The target is an HMA domain-containing protein from Lachnospiraceae, or possibly one domain of it: MVSDSGDITFHKGDKLHIVIDGMMCGMCESHIKDAIRKAVPEAKDVTASHESGEAGFTMAEEENREVLIGKLHAAIDPLGYRIIGDIGVKH

The starting binder is a minibinder of 73 residues: NPLSPEERRLYSMIADMAAHVRSRRDLRRFVRHVKRMERNNPRARRVFAEALREIFRLMGMDEREGLRFFRRN

The two are predicted to dock like this:
């Protein structure tokens, strides 16, 4: 059931996983990483792969789930990329 | 008017992606991506128009060919 991974808070140390459509090359990876750092300035271990279509980072501070998801959309969507499905914690 | 900081950032990103366009398939993906950017940034329309004009020219298309390609994709 998705609701257990739907905790209303992302916690310090959570490794977030983002599936993204539209990354075509290495420069697209840089665009996504920069957007993540803009949205979450204290994000750690920021990654993006155009080969897998996945991006991720580690939470340095706790934050409300919906607020964080909104910030990620606000930074990524204007760049023409599309976040697919739910953003969640990878174990 | 000179480009705003936001417009310059968007243009730089588009230029980065354009540099990797090698094929007609790449061009199609690029055009579709720019359309999504335009939808999400209506106030920056001139940046997208300029970028599309330039890539079509570099791919050997005249204005009519470029417009047709844009409409089709």
């Amino acid at each position: 059931m998705v609701s257990d991974s739907g905790d209303i808070t992302f916690h310090k140390g959570d490794k977030l996983h983002i599936v993204i459509d539209g990354m075509m090359c290495g420069m697209c990876e840089s665009h996504i990483k920069d957007a993540i750092r803009k949205a979450v300035p204290e994000a750690k271990d920021v990654t993006a792969s155009h080969e897998s279509g996945e991006a991720g980072f580690t939470m340095a501070e706790e934050e409300n789930r919906e607020v964080l998801i909104g910030k990620l959309h606000a930074a990524i969507d204007p760049l023409g990329y599309r976040i697919i499905g739910d953003i969640g914690v990878k174990h | 008017n000179p480009l705003s900081p936001e417009e310059r950032r968007l243009y730089s990103m588009i230029a980065d992606m354009a540099a990797h366009v090698r094929s007609r398939r790449d061009l199609r993906r690029f055009v579709r991506h720019v359309k999504r950017m335009e939808r999400n940034n209506p106030r920056a329309r001139r940046v997208f128009a300029e970028a599309l004009r330039e890539i079509f020219r570099l791919m050997g298309m005249d204005e009519r060919e470029g417009l047709r390609f844009f409409r089709r994709n």

The site has two parts. One runs from the target's loop residues G22 to C25 into a helix carrying M27, C28 and H31. The other is the end of another target helix, D77 to L79, and the loop that follows, G80 to R82.

The binder's first helix lays M13, D16, M17 and H20 mostly against the first part. Its second helix rests R29 on target M24, then reaches the other part with H33, R36, M37 and N40, followed by N41 in a loop. Every structure and binding outcome here comes from computer prediction, and none has been measured. Each mutant is compared with the template, meaning the best design so far.

We begin with D16→W, which is predicted to weaken binding greatly. In the binder's first helix, D16 lies against target M27 and hydrogen-bonds to target H31. Tryptophan replaces that small carboxylate with a bulky ring system that may not fit, and the binder can no longer be placed with confidence. The template keeps aspartate.

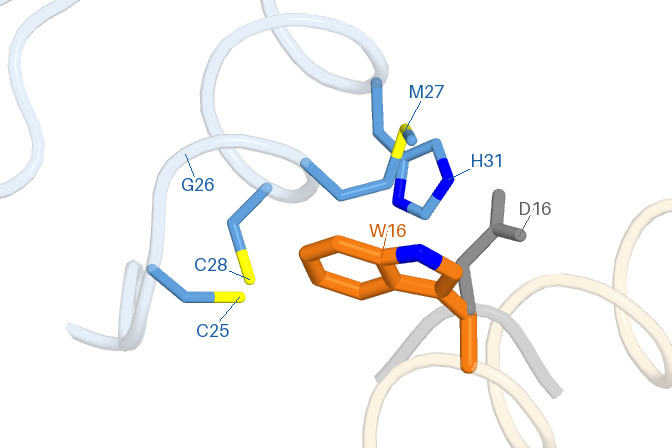
D16→W near target M27, C28 and H31, with the old side chain in gray, the new one in orange and the target's residues in blue. The close-ups each come from a single predicted structure, whose polar contacts are dashed; the text goes by what most predictions agree on, which may be fewer bonds.

One turn along the helix, H20→Y is expected to enhance affinity. Both rings rest on target C25 and M27, and binder M37 now also touches target G80. Tyrosine's larger, less polar ring plausibly makes a better partner for those sulfur-containing side chains. This mutant becomes the template.

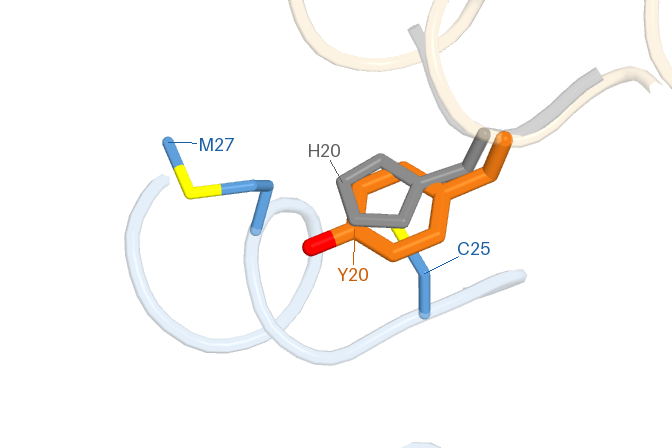
H20→Y beside target C25 and M27.

The pair L10→Y + M17→Q ranks far worse. In the template, binder L10 only grazes target P78 and L79, while binder M17 sits against target C28. The mutant has no reliable bound arrangement to inspect. A polar amide may be a poor substitute for methionine there, but either edit could be responsible, and both are dropped.

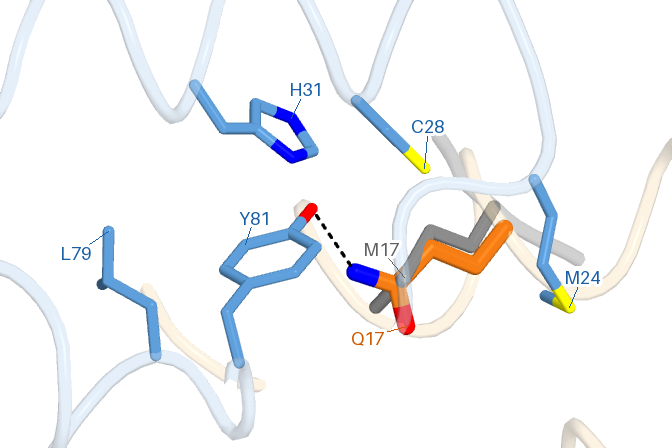
M17→Q with target M24, C28, H31, L79 and Y81.

Back at position 16, D16→Y brings a large predicted loss. As with tryptophan, the binder's position becomes uncertain. Tyrosine has a hydroxyl, but at the far end of a ring, where it is unlikely to reproduce aspartate's short hydrogen bond to target H31. Both results suggest that aromatic bulk does not suit this spot.

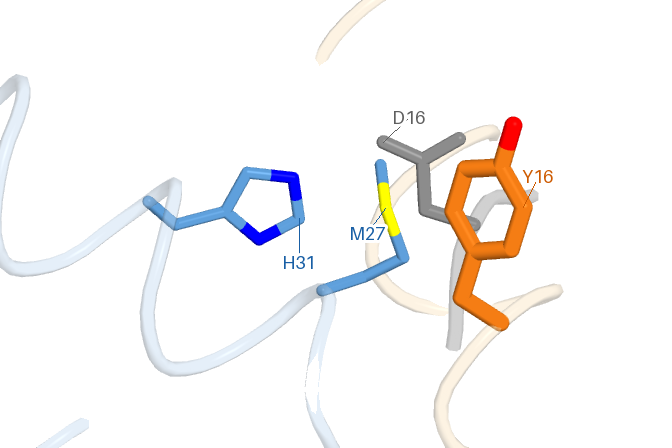
D16→Y next to target M27 and H31.

L10→K is expected to reduce affinity sharply, and no dependable complex emerges. The leucine's faint contact with target P78 and L79 hardly explains so large an effect. A charge may be unwelcome beside these nonpolar residues, or the leucine may help hold the binder's own helices together. It stays in the template.

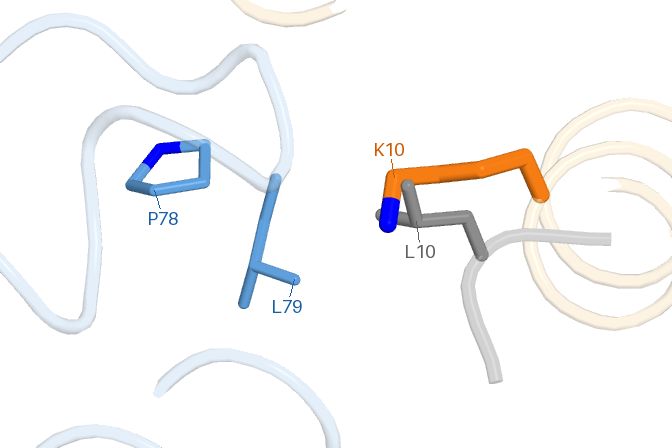
L10→K near target P78 and L79.

On the binder's second helix, F30→N + H33→F also ranks far worse. F30 merely brushes target M24, whereas H33 lies against target G80 and Y81 and hydrogen-bonds to the backbone of target L79. Phenylalanine cannot make that bond, and asparagine removes a large hydrophobic group that may support the fold. With the docking now uncertain and two residues changed, we cannot apportion the loss. Neither edit is kept.

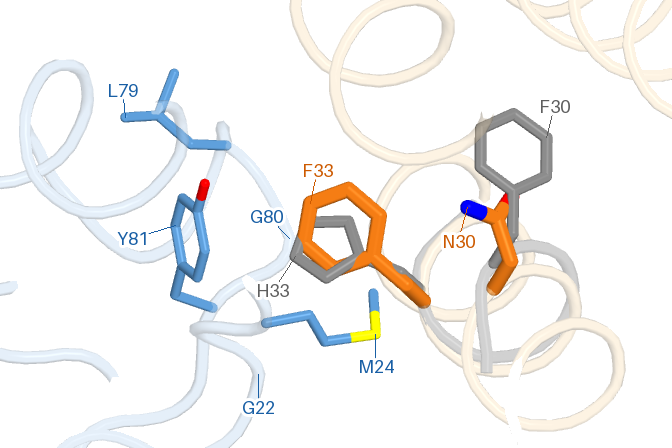
F30→N + H33→F with target G22, M24, L79, G80 and Y81.

In the loop just past that helix, N41→Y is predicted to weaken binding. Asparagine both touches target P78 and hydrogen-bonds to its backbone, while tyrosine keeps only the touch. Binder N40 picks up contact with P78, and binder M37 loses target G80. The missing hydrogen bond is the likeliest cost, and N41 remains.

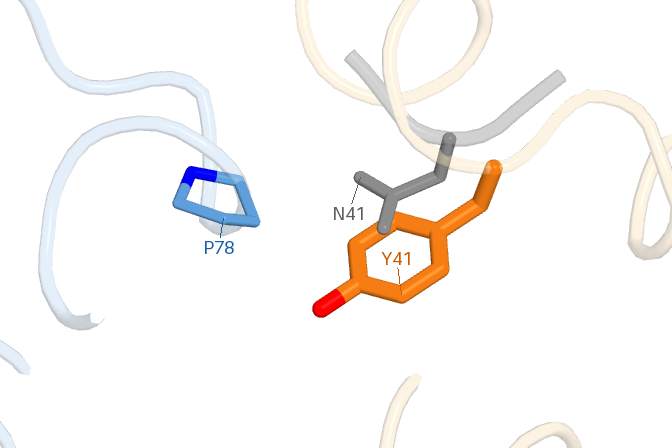
N41→Y at target P78.

With H33→T, the predicted loss is large, and the binder finds no convincing seat on the target. Threonine can form hydrogen bonds, but it is probably too short to reach the backbone of target L79 or to cover target G80 and Y81 as the histidine does. Because this edit comes alone, it shows that position 33 is sensitive in its own right. The histidine stays.

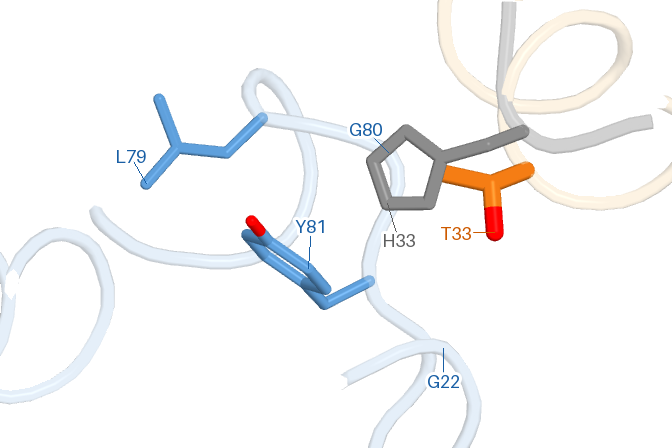
H33→T among target G22, L79, G80 and Y81.

L10→R ranks worse, though by less than lysine does. Once more, leucine's light contact with target P78 and L79 gives way to a complex too uncertain to read. Both positive side chains thus fall short here, which fits a preference for something nonpolar, and the template is unchanged.

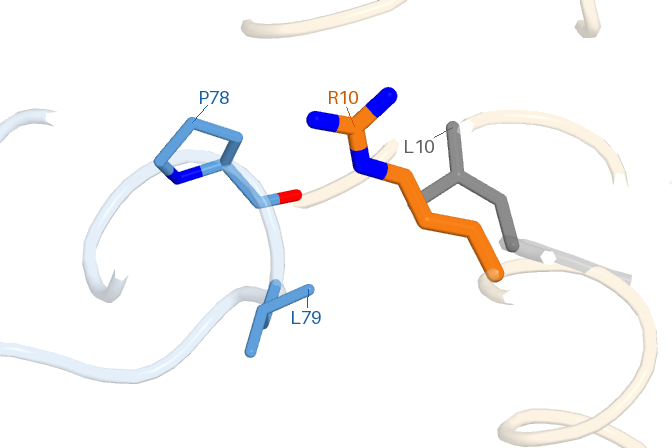
L10→R near target P78 and L79.

Together, M13→L + F30→L are predicted to strengthen binding. On the first helix, L13 lies against target H31 and L79, just as methionine does. On the second, L30 gives up phenylalanine's marginal contact with target M24. With no new partners gained, the contacts do not explain the improvement, and this mutant alone cannot tell us which edit supplies it. Both go into the template.

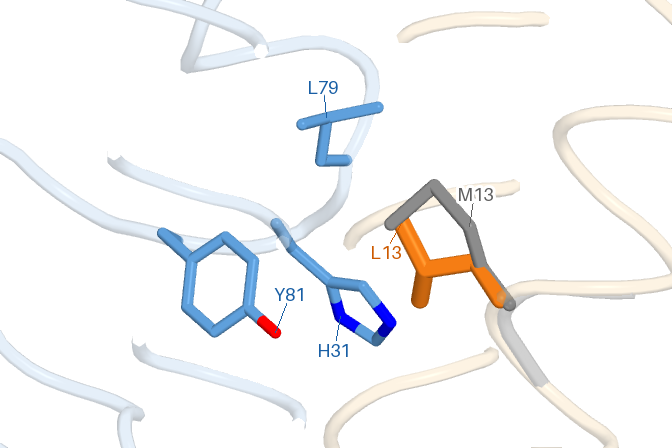
M13→L with target H31, L79 and Y81.

Near the start of the first helix, R9→F gives a predicted gain. Arginine puts a positive charge close to the target's positively charged K38. Phenylalanine removes that charge and settles against target L79, so it probably helps twice, by relieving repulsion and by adding hydrophobic contact. We carry F9 forward.

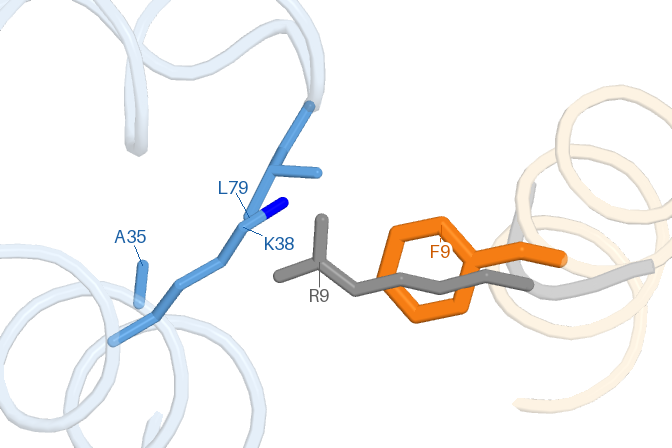
R9→F with target A35, K38 and L79.

M17→W is expected to reduce affinity greatly. Where methionine leans on target C28, tryptophan spreads over target M24, C28, H31 and Y81, and hydrogen-bonds to the last two. On contacts alone, you would expect the opposite result. Perhaps the rigid ring crowds the middle of the interface, where a flexible chain can adapt. A longer list of contacts need not mean a better design, and methionine stays.

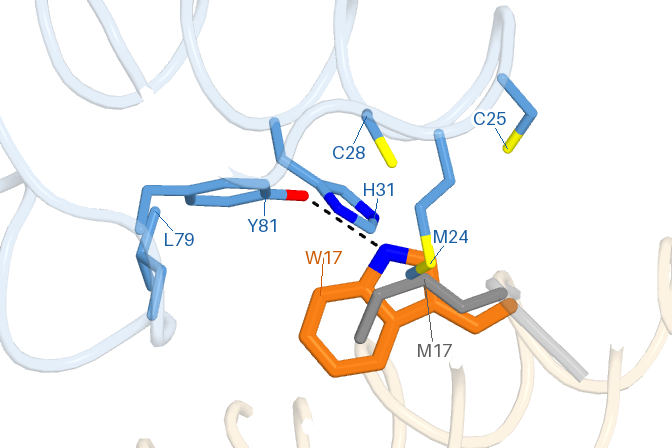
M17→W among target M24, C25, C28, H31, L79 and Y81.

At the end of the second helix, N40→H ranks better. Asparagine touches target D77 and hydrogen-bonds to its backbone. Histidine loses that bond but lies across both D77 and P78 of the target. A flat ring against proline is often a favorable pairing, and here the broader coverage seems to outweigh the lost bond. H40 joins the template.

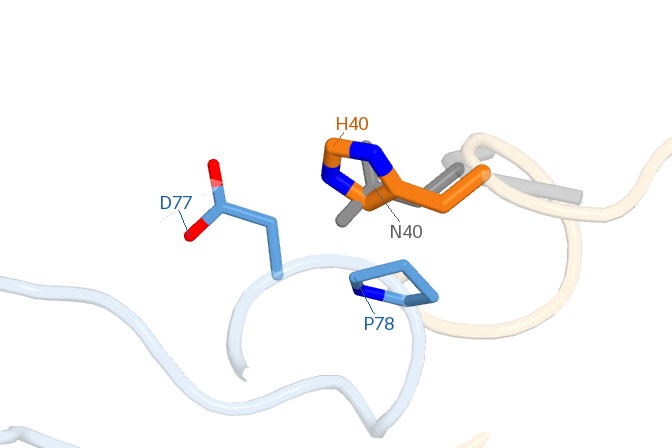
N40→H beside target D77 and P78.

Next door, N41→R is a predicted loss. Arginine touches target P78 but does not make asparagine's hydrogen bond to its backbone, although it has donors to spare. Tyrosine shows the same pattern, so this loop position appears to need a donor of the right length. We keep the asparagine.

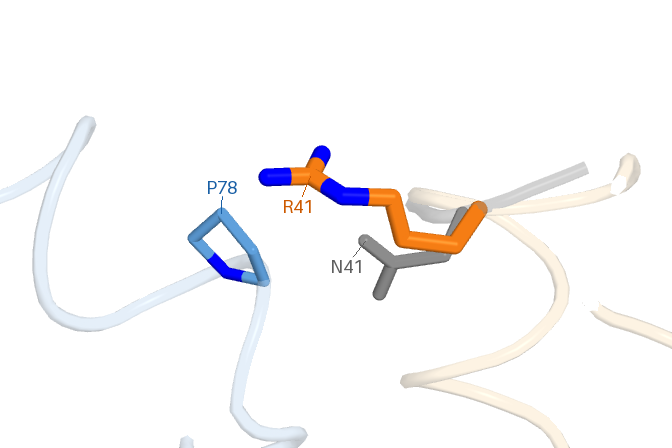
N41→R at target P78.

L10→F leaves predicted binding about the same. In the current template, leucine just reaches target P78, and phenylalanine skims both P78 and L79 without resting firmly on either. A larger hydrophobic residue seems to be tolerated at this edge of the interface, but it adds little, so L10 remains.

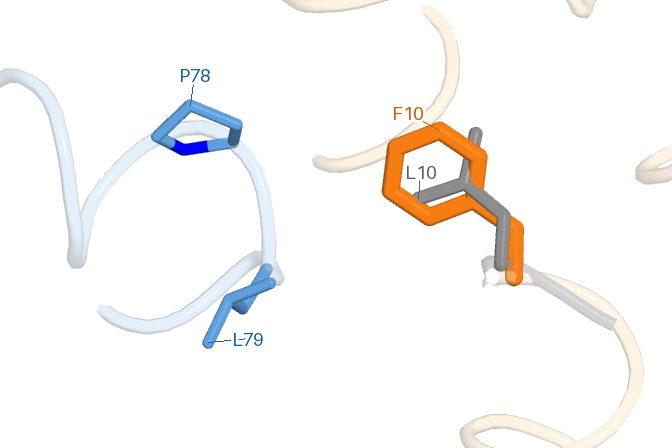
L10→F near target P78 and L79.

The reversion L13→M is predicted to weaken binding. Methionine keeps the contacts with target H31 and L79 and adds target Y81, while binder H40 gains a hydrogen bond to the backbone of target D77. Those additions do not account for a loss; the more compact, less flexible leucine may simply fit better. Since L30 is unchanged, this mutant isolates a benefit of L13, which we retain. The contribution of F30→L remains unknown.

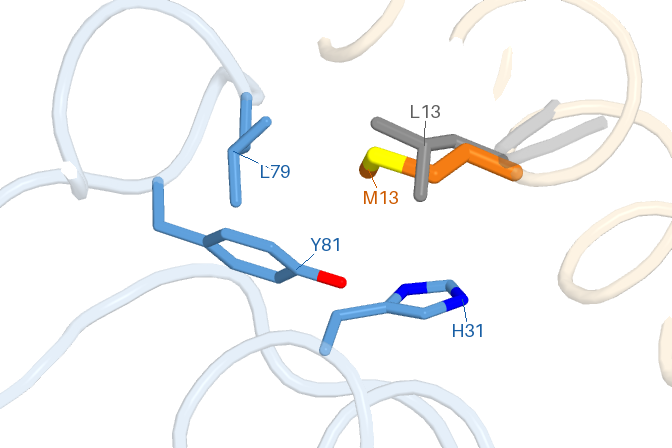
L13→M with target H31, L79 and Y81.

L10→E ranks worse. Glutamate loses leucine's slight contact with target P78 and finds no lasting partner. Elsewhere, binder H40 gains a hydrogen bond to the backbone of target D77, while binder N41 loses its bond to that of P78. Charges of both signs now fare poorly at position 10, pointing to a need for hydrophobic character, and leucine holds its place.

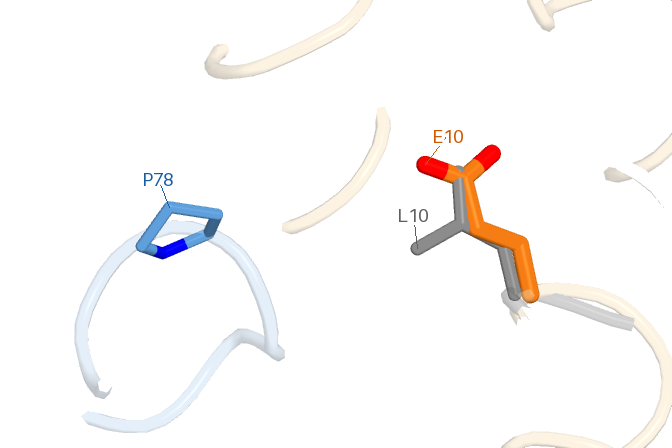
L10→E near target P78.

Shortening a side chain on each helix, D16→S + R36→S, is expected to reduce affinity substantially. S16 still hydrogen-bonds to target H31 and touches target M27, but no longer lies against the H31 ring. S36 keeps the contact and backbone hydrogen bond with target G80, but does not reach target R82.

Binder M37 gains contact with target G80, and binder H40 a bond to the backbone of target D77, without making up the difference. Preserving hydrogen bonds is apparently not enough when charge and contact surface are removed. We cannot say which edit costs more, and both are discarded.

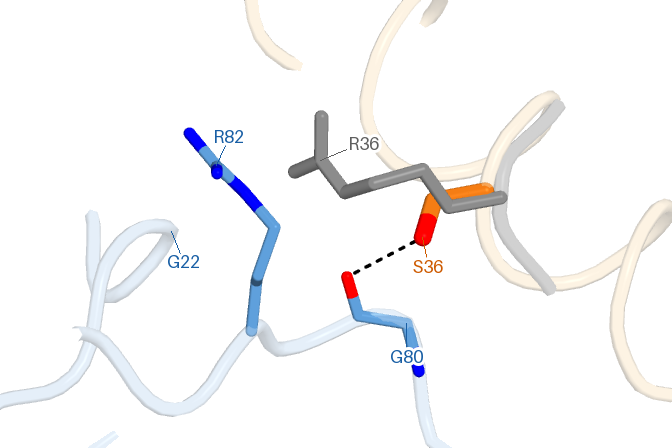
R36→S with target G22, G80 and R82.

Y20→F ranks about level with the template. Phenylalanine covers target C25 and M27 just as tyrosine does. That suggests the benefit over the original histidine comes from the six-membered aromatic ring, with little owed to the hydroxyl. The template keeps Y20.

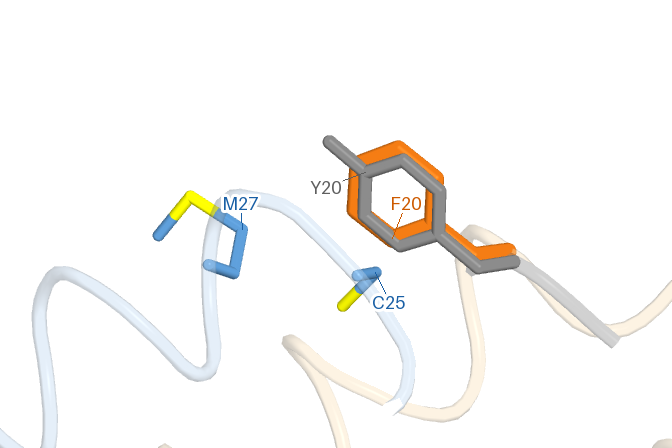
Y20→F beside target C25 and M27.

The best design overall carries R9→F + M13→L + H20→Y + F30→L + N40→H. It ranks far better than the starting binder, and its interface is predicted with confidence.

Its sequence is: NPLSPEERFLYSLIADMAAYVRSRRDLRRLVRHVKRMERHNPRARRVFAEALREIFRLMGMDEREGLRFFRRN

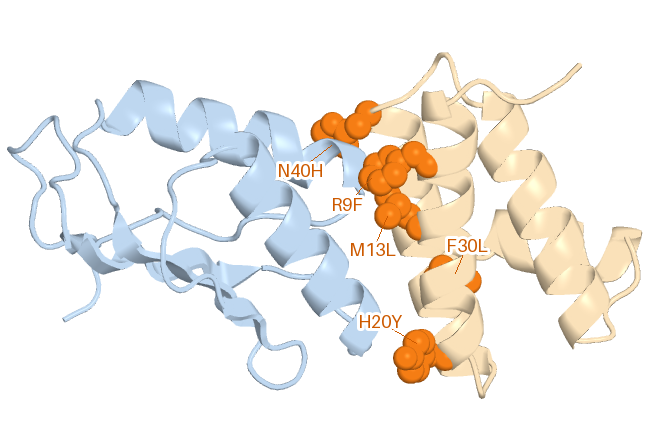
The final complex, with the target in pale blue, the binder in pale orange and the side chains that differ from the start as orange spheres.

So what does this target want? From the binder's first helix, the predictions favor a mostly hydrophobic face: phenylalanine at 9 against target L79, leucine at 13 against target H31 and L79, methionine at 17 against target M24 and C28, and tyrosine or phenylalanine at 20 over target C25 and M27. Position 10 does best with leucine or phenylalanine, despite its slight contact. The polar exception is aspartate at 16, which hydrogen-bonds to target H31.

From the second helix and the loop after it, the predictions favor side chains that meet the target's exposed backbone: histidine at 33 for L79, asparagine at 41 for P78, and probably arginine at 36 for G80, although that position is changed only in a pair. Histidine at 40 covers target D77 and P78. Binder R29 and M37 rest on target M24 and L79, respectively, but no mutant tests them.

The predictions argue against arginine at 9 near target K38, either charge at 10, bulky aromatics at 16 and tryptophan at 17. They also disfavor shortening 33 to threonine, trimming 16 and 36 together to serine, and placing long side chains at 41 that give up its backbone hydrogen bond.